Researcher: The target is a DUF3168 domain-containing protein from Clostridium, or possibly one domain of it. The site is an exposed strand and the sheet beside it, and the binder is an 88-residue minibinder.

Target: MQDNTEIFTILNAIASTEYQYPQSLVTASTNGQGVPADFFPVISYFDSNHNAMQYQDGKSIIEDIEYTVDVWERANPNTGELISIYSNVDKALRDNGYRRITFANLYETVTQINHYSMRYKKAFEET

Starting binder: GPDGEPRIIRVDVWLDDGESYVIDFTIPPGPPSDADVAAAVNQLPKDDLKARINVLDILITAARNAGNPDLAARLKEEYERVKRELNR

Predicted starting complex, target first:
Amino acid sequence: MQDNTEIFTILNAIASTEYQYPQSLVTASTNGQGVPADFFPVISYFDSNHNAMQYQDGKSIIEDIEYTVDVWERANPNTGELISIYSNVDKALRDNGYRRITFANLYETVTQINHYSMRYKKAFEET
Amino acid sequence: GPDGEPRIIRVDVWLDDGESYVIDFTIPPGPPSDADVAAAVNQLPKDDLKARINVLDILITAARNAGNPDLAARLKEEYERVKRELNR
Repeated sequence: MQDNTEIFTILNAIASTEYQYPQSLVTASTNGQGVPADFFPVISYFDSNHNAMQYQDGKSIIEDIEYTVDVWERANPNTGELISIYSNVDKALRDNGYRRITFANLYETVTQINHYSMRYKKAFEET
Repeated sequence: GPDGEPRIIRVDVWLDDGESYVIDFTIPPGPPSDADVAAAVNQLPKDDLKARINVLDILITAARNAGNPDLAARLKEEYERVKRELNR
């Protein structure tokens, strides 16, 4: 995936970022109160779709790639402070040419986690 | 309690043609009736299969997060149907 390096670099500059789904979050979601107080926020991403937009000589030369970006945020249980980054994530991606196409807050009431689910598109030239 | 109340999930959608809209989905507190599933499916984007898949993916996750795996399974059936149609 020649274009995943860019999105990872953007996201990982903001918070801990894992490809597809963070295994550390699976553990945290199971035992929400067992994670470090400063575990959140965390980010995950993956390239959810590849769409050929233009062909030359039977090969795709421009491809529109869809990314799924998930952000999990929870207030620090010791201080009550919420570090909220989903809007910073959105701004950083928009500043780098990613267009947001879906947004939802999938708040997890049992664990009290804000789970922002977003999807983005960006066109890339294939080689 | 979360087990006795429906949940509303708001999804913001932006289409490839620049059109945008907001959809509110109701997730029932227990196993869905056929009417619950039909109501959810009828609110999905109709003429944009990629948008329909994107929203279904969100709703499946939301149903699981709300503790409604039966609804998630029913929505996954529609997700797979739409994916087959898109891949023709």

Modeller: All structures and effects on binding here are computed estimates, not measurements. The binder's first strand pairs with the target's, Asp12 to target Phe103 and Trp14 to target Ile101. Its second helix covers the sheet, with Ile58 and Thr61 against target Leu106, and Asn54 and Asp57 at target Arg119. Each candidate is built on the template, the best design so far.

Researcher: What would you anticipate for binding with p.Arg7Ser/p.Asp57Trp?

Modeller: Essentially no predicted change, so the template stays. The binder adopts a different pose. Ser7 hydrogen-bonds to target Glu108, where arginine only grazed Thr109. Trp57 gives up the salt bridge to target Arg119, but lies against it, Phe46 and Ser48 and hydrogen-bonds to Thr68. These gains may offset the lost charge pair.

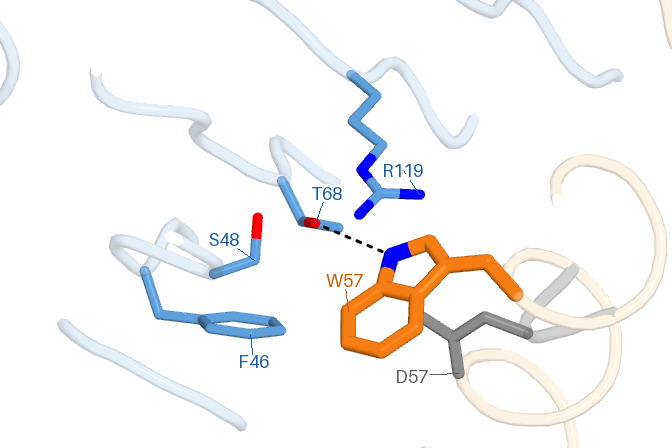
Position 57 with p.Asp57Trp, old side chain gray and new orange, beside target Phe46, Ser48, Thr68 and Arg119 in blue. Dashes in these pictures mark polar contacts in a single prediction; the description keeps to bonds found in a majority of the models.

Researcher: Would ordering p.Asp12Ile/p.Asn54His/p.Thr61Ile give me a better binder?

Modeller: No, an equivalent one by prediction, and it isn't kept. Ile12 retains the backbone bond to target Phe103, which needs no particular side chain. Ile61 touches target Leu106 as threonine did. His54 trades a hydrogen bond to target Arg119 for contact with Ile101.

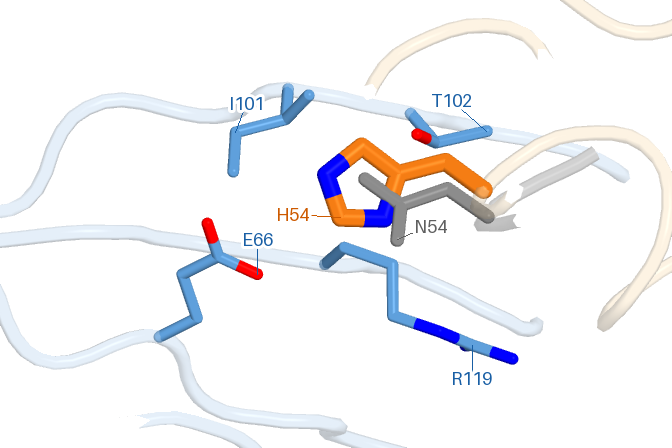
The mutation p.Asn54His near target Glu66, Ile101, Thr102 and Arg119.

Researcher: Does binding rise after p.Asp12Gly/p.Asp57Asn?

Modeller: No, it is predicted to fall sharply, and the binder cannot be placed reliably. Glycine may loosen the strand that paired with target Phe103, while asparagine lacks the charge that met target Arg119. Either could be responsible.

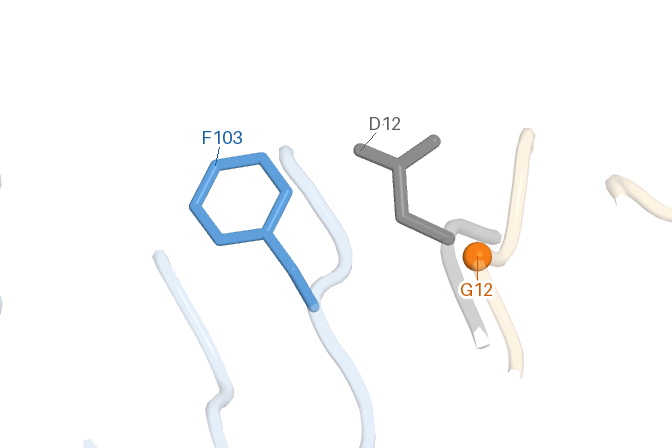
The mutation p.Asp12Gly beside target Phe103.

Researcher: Would p.Arg7Asp/p.Ala62Arg bind better or worse than the template?

Modeller: Much worse, as modelled, with no dependable pose. Arg7 only brushed target Thr109, and Ala62 target Leu106, so lost contacts explain little. A long, charged side chain at 62 might sit poorly beside that leucine.

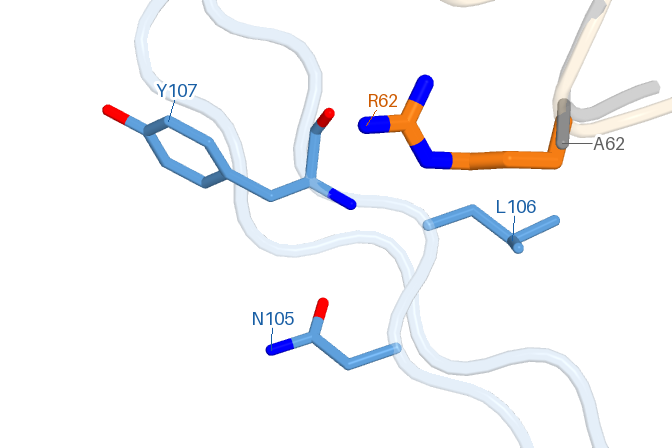
The mutation p.Ala62Arg, laid onto the earlier pose, near target Asn105, Leu106 and Tyr107.

Researcher: What do you expect from p.Ile58Phe/p.Ala62Phe?

Modeller: About the same predicted binding, so the template stands. In a different pose, Phe58 still meets target Thr102 and Ala104, but leaves Leu106 for Ser117 and Arg119. Phe62 covers target Leu106 and His115. The sheet seems to accept the rings without rewarding them.

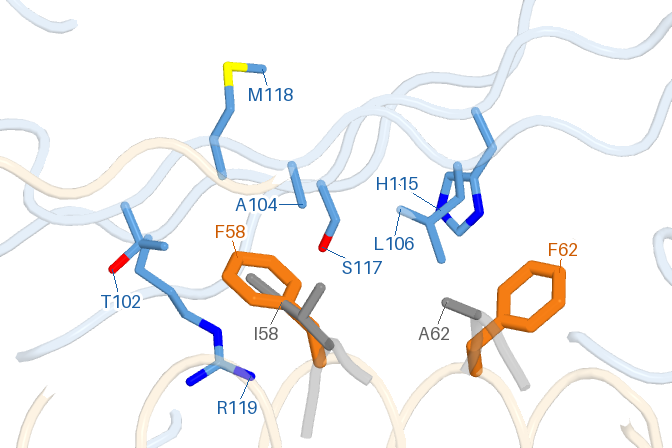
The mutations p.Ile58Phe/p.Ala62Phe with target Thr102, Ala104, Leu106, His115, Ser117, Met118 and Arg119.

Researcher: Would p.Arg7Gln/p.Asn54Leu get me a better binder?

Modeller: Yes, a far better one by prediction, and it becomes the template. Gln7 makes no lasting contact. Leu54 drops the hydrogen bond to target Arg119 and settles against Ile101, a good hydrophobic match. The strand pairing also slides: Asp12 now bonds to target Asn105 instead of Phe103, and binder Ile9 and Val11 reach target Leu106. Histidine at 54 also touched Ile101 without a gain, so the new register may matter more than that contact. Neither mutation can take sole credit.

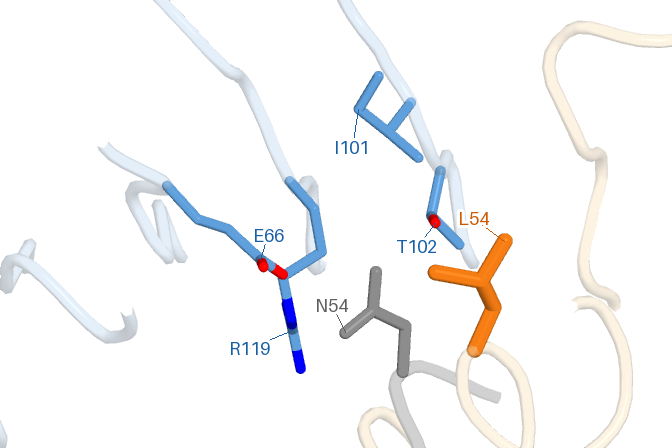
The mutation p.Asn54Leu near target Glu66, Ile101, Thr102 and Arg119.

Researcher: Determine whether binding rises after p.Ile8Arg/p.Asp57Ala.

Modeller: No, the prediction drops steeply. Arg8 only skims target Tyr107 and Thr109. Asp57, despite the like charge of nearby target Glu66, held target Arg119 by a salt bridge and a backbone hydrogen bond, whereas alanine hardly reaches it. Binder Thr61 loses its bond to that arginine too. New contacts, including a salt bridge from binder Asp16 to target Arg99, apparently don't compensate.

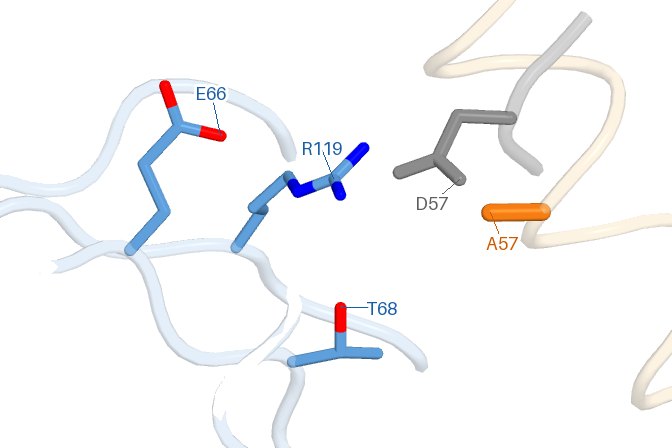
The mutation p.Asp57Ala near target Glu66, Thr68 and Arg119.

Researcher: Is p.Asp57Trp/p.Ile58Asn better or worse than the template?

Modeller: Predicted to be far worse, with no trustworthy placement. The salt bridge to target Arg119 goes, and a polar amide replaces the isoleucine covering target Thr102, Ala104, Leu106 and Ser117. Trp57 was tolerated earlier, which casts suspicion on Asn58, though that was another template and pose.

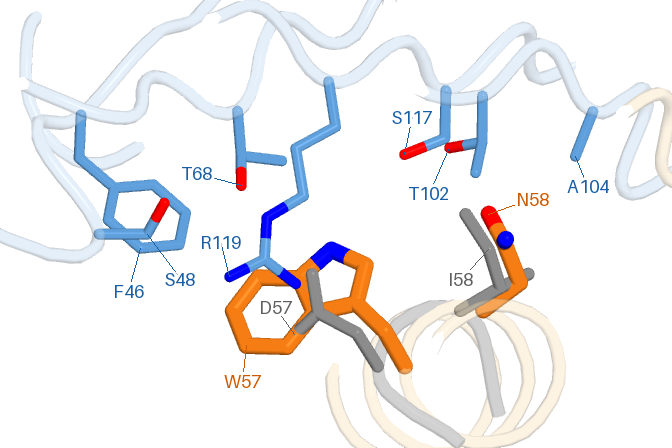
The mutations p.Asp57Trp/p.Ile58Asn with target Phe46, Ser48, Thr68, Thr102, Ala104, Ser117 and Arg119.

Researcher: If you tried p.Trp14Tyr/p.Leu15Tyr, what would you anticipate?

Modeller: A large predicted decline. Trp14 paired with target Phe103, whereas Tyr14 pairs with Ile101 and hydrogen-bonds to Arg100. Tyr15 loses leucine's contact with target Thr102. Binder Asp12 returns to target Phe103, so the strand has slipped back to its starting register, plausibly the source of the loss.

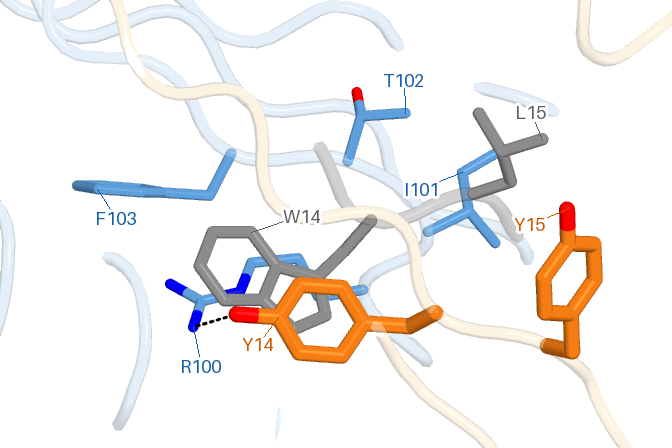
The mutations p.Trp14Tyr/p.Leu15Tyr, with the old binder laid onto the new pose, beside target Arg100, Ile101, Thr102 and Phe103.

Researcher: Would ordering p.Asp12Leu/p.Asp16Ser/p.Leu54Gln improve on what I have?

Modeller: No, expect a much worse binder, with no pose that can be relied on. Asp12 paired with target Asn105, and both Asp16 and Leu54 lay against target Ile101. Changing the latter two may weaken that end of the interface, but the effects can't be separated.

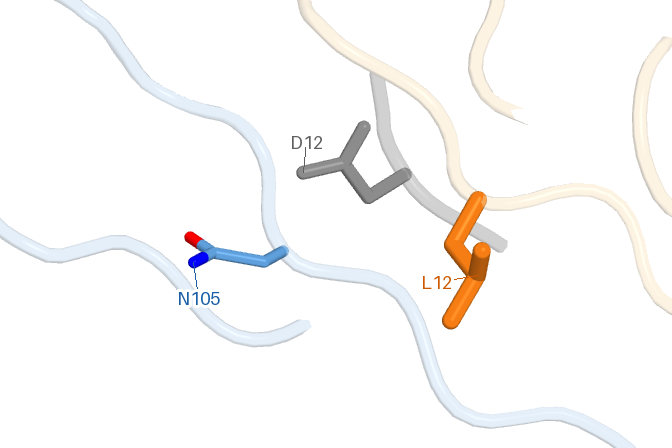
The mutation p.Asp12Leu, laid onto the earlier pose, beside target Asn105.

Researcher: Does binding go up with p.Asn65Phe/p.Glu77Ala/p.Val82Ala?

Modeller: Yes, it is predicted to rise, and this is the new template. Asn65 hydrogen-bonded to target Tyr21 and His115. Phe65 gives up those bonds but rests against both and adds Trp72, a cluster of rings suited to an aromatic partner. Binder Ile9 also gains target Glu108. Positions 77 and 82, on the third helix, stay off the target, so Phe65 is the likeliest cause, though it isn't isolated.

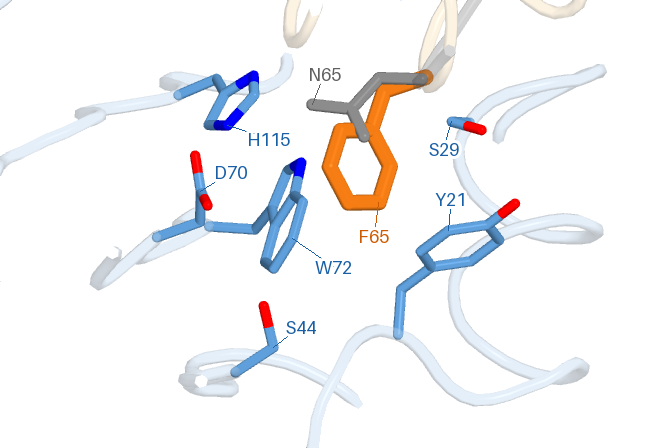
The mutation p.Asn65Phe among target Tyr21, Ser29, Ser44, Asp70, Trp72 and His115.

Researcher: How would p.Ile8Arg/p.Asp57Ala/p.Arg88Gln compare with that template?

Modeller: Far worse, in the prediction. Neither Arg8 nor Gln88 holds the target, and Ala57 loses the salt bridge to target Arg119. Along the helix, Thr61, Ala62 and Phe65 let go of target Arg119, Leu106 and His115 respectively, although Ile58 gains Leu106. Asp57 may help seat the whole helix.

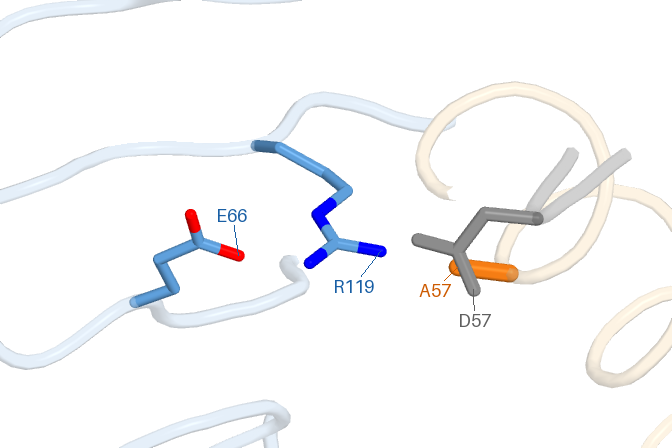
The mutation p.Asp57Ala beside target Glu66 and Arg119.

Researcher: What outcome would you expect for p.Asp3Ser/p.Asp57Ala?

Modeller: A steep modelled decline, with the binder's position left uncertain. Asp3 sits in a loop with no steady hold on the target, so removing Asp57's charge pair with target Arg119 is the more plausible cause.

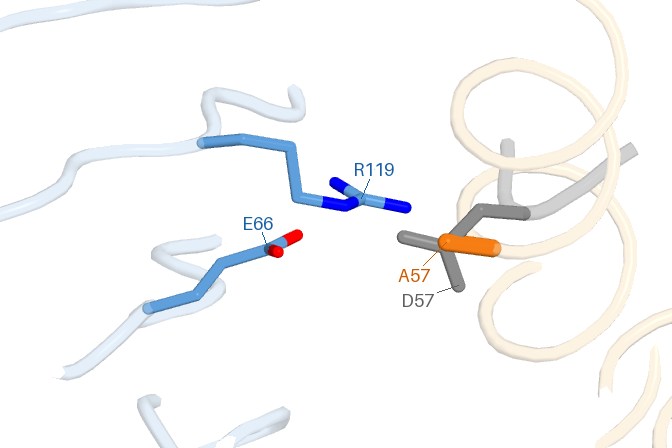
Target Glu66 and Arg119 around the mutation p.Asp57Ala.

Researcher: Would p.Val13Gln/p.Leu54His/p.Thr61Tyr give me a better binder?

Modeller: No, a much poorer one is predicted. Gln13 touches target Ala104 more fully than valine did, but His54 nearly loses target Ile101. Tyr61 swaps threonine's hydrogen bond to target Arg119 for one to Asp70, and meets Tyr21, Phe46, Leu106 and His115. Meanwhile binder Ile9, Leu15 and Phe65 lose contacts, so the tyrosine may gain at the expense of the overall fit.

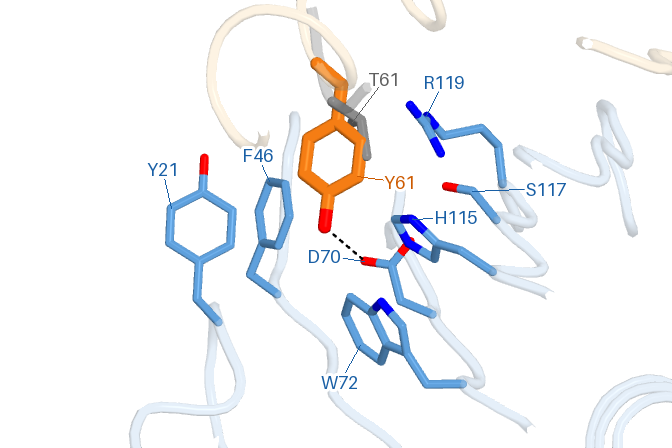
The mutation p.Thr61Tyr among target Tyr21, Phe46, Asp70, Trp72, His115, Ser117 and Arg119.

Researcher: Determine whether p.Asp57Ala/p.Ile58Val raises binding.

Modeller: No, computed binding falls a long way. Ala57 keeps the backbone bond to target Arg119 but not the salt bridge. The shorter Val58 retains target Ala104 while losing Thr102 and Ser117. Binder Leu54 gains target Thr102 and Phe65 gains target Pro22, seemingly too little in exchange.

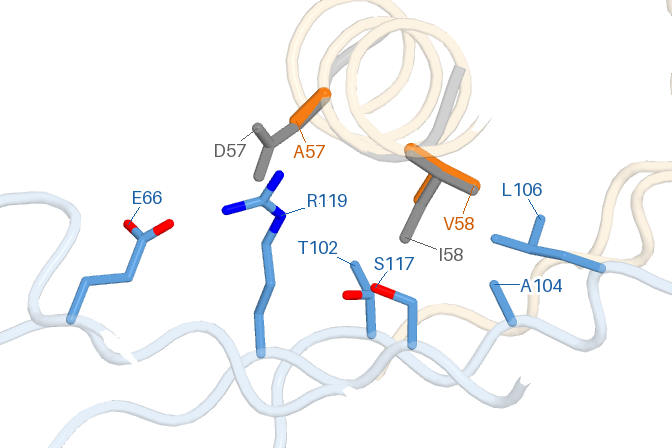
The mutations p.Asp57Ala/p.Ile58Val with target Glu66, Thr102, Ala104, Leu106, Ser117 and Arg119.

Researcher: Would p.Asp57Ala/p.Leu59Ala bind better or worse?

Modeller: Much worse by prediction, and no convincing pose emerges. The charge facing target Arg119 is gone again. Leu59 had no stable target contact, though trimming it could affect the binder's own fold.

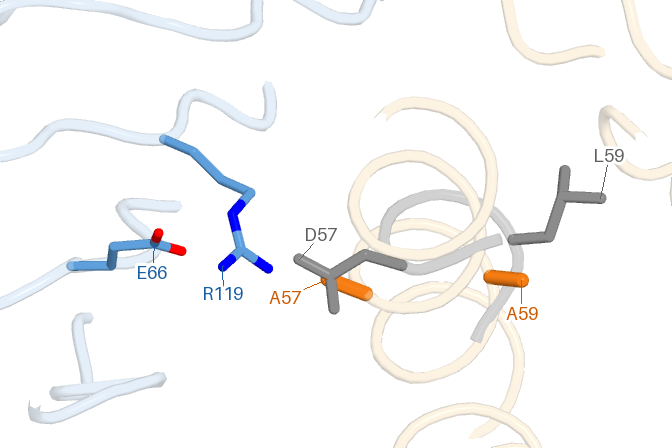
The mutations p.Asp57Ala/p.Leu59Ala, with target Glu66 and Arg119.

Researcher: What do you anticipate from p.Ala40Ile/p.Asp57Ala?

Modeller: A large predicted drop. Position 40, on the first helix, stays clear of the target. Ala57 only grazes target Arg119, Thr61 loses its bond there, and Ala62 leaves target Leu106. Ala57 fares badly with such varied companions that it is probably the common cause.

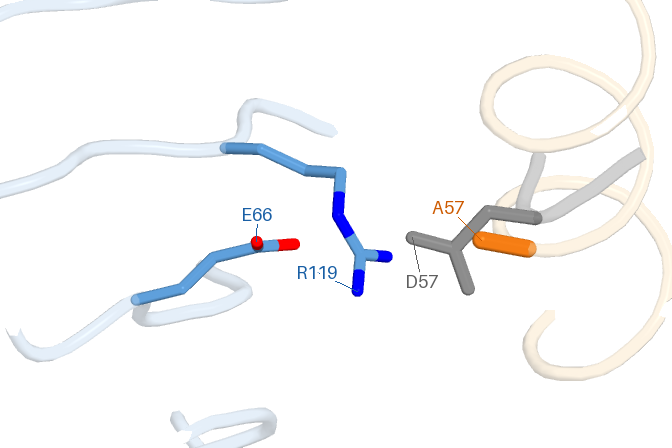
The mutation p.Asp57Ala facing target Glu66 and Arg119.

Researcher: Would ordering p.Val11Phe/p.Leu54Met/p.Ile58Gln give me a better binder?

Modeller: No, a far worse one, as modelled. Phe11 still meets target Leu106, and Met54 keeps target Ile101 and adds Thr102. Gln58 hydrogen-bonds to target Thr102 and Ser117, which isoleucine simply covered. However, binder Arg10 loses its backbone pairing with target Tyr107, and Ile9 leaves target Glu108. The new bonds may not repay burying an amide and fraying the strand.

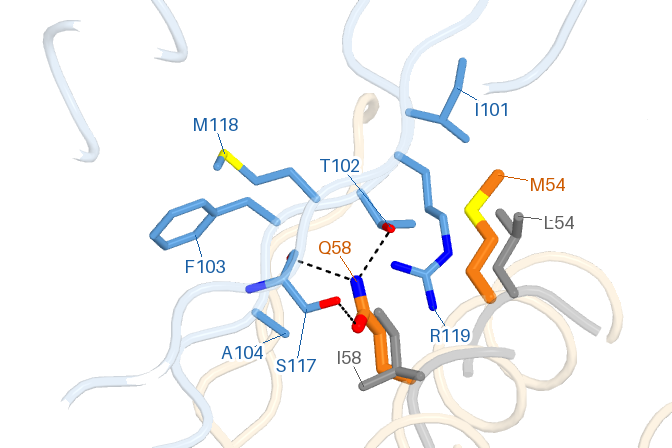
The mutations p.Leu54Met/p.Ile58Gln with target Ile101, Thr102, Phe103, Ala104, Ser117, Met118 and Arg119.

Researcher: Which design comes out best overall?

Modeller: The one carrying p.Arg7Gln/p.Asn54Leu/p.Asn65Phe/p.Glu77Ala/p.Val82Ala. It is predicted to bind far better than the start, with a confidently modelled interface.

Final binder: GPDGEPQIIRVDVWLDDGESYVIDFTIPPGPPSDADVAAAVNQLPKDDLKARILVLDILITAARFAGNPDLAARLKAEYERAKRELNR

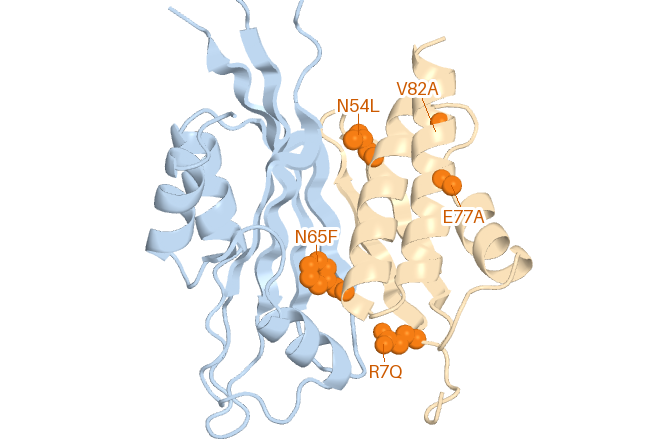
The final complex, target pale blue and binder pale orange, with side chains that differ from the start as orange spheres.

Researcher: So what does this target want from a binder?

Modeller: The predictions favor a paired strand in the shifted register, with binder Arg10, Asp12, Trp14 and Asp16 opposite target Tyr107, Asn105, Phe103 and Ile101. Hydrophobic Ile9 and Val11 cover target Leu106, and Leu15 covers target Thr102.

On the helix, they favor leucine at 54 against target Ile101, hydrophobic bulk at 58 over target Thr102, Ala104 and Ser117, and an aromatic ring at 65 among target Tyr21, Trp72 and His115. Aspartate at 57, supported by Thr61, holds target Arg119.

The clearest thing to avoid is alanine at 57. Polar or smaller residues at 58, tyrosine at 61, arginine at 62 and changes that undo the strand register also look unfavorable, though each appears only alongside other mutations.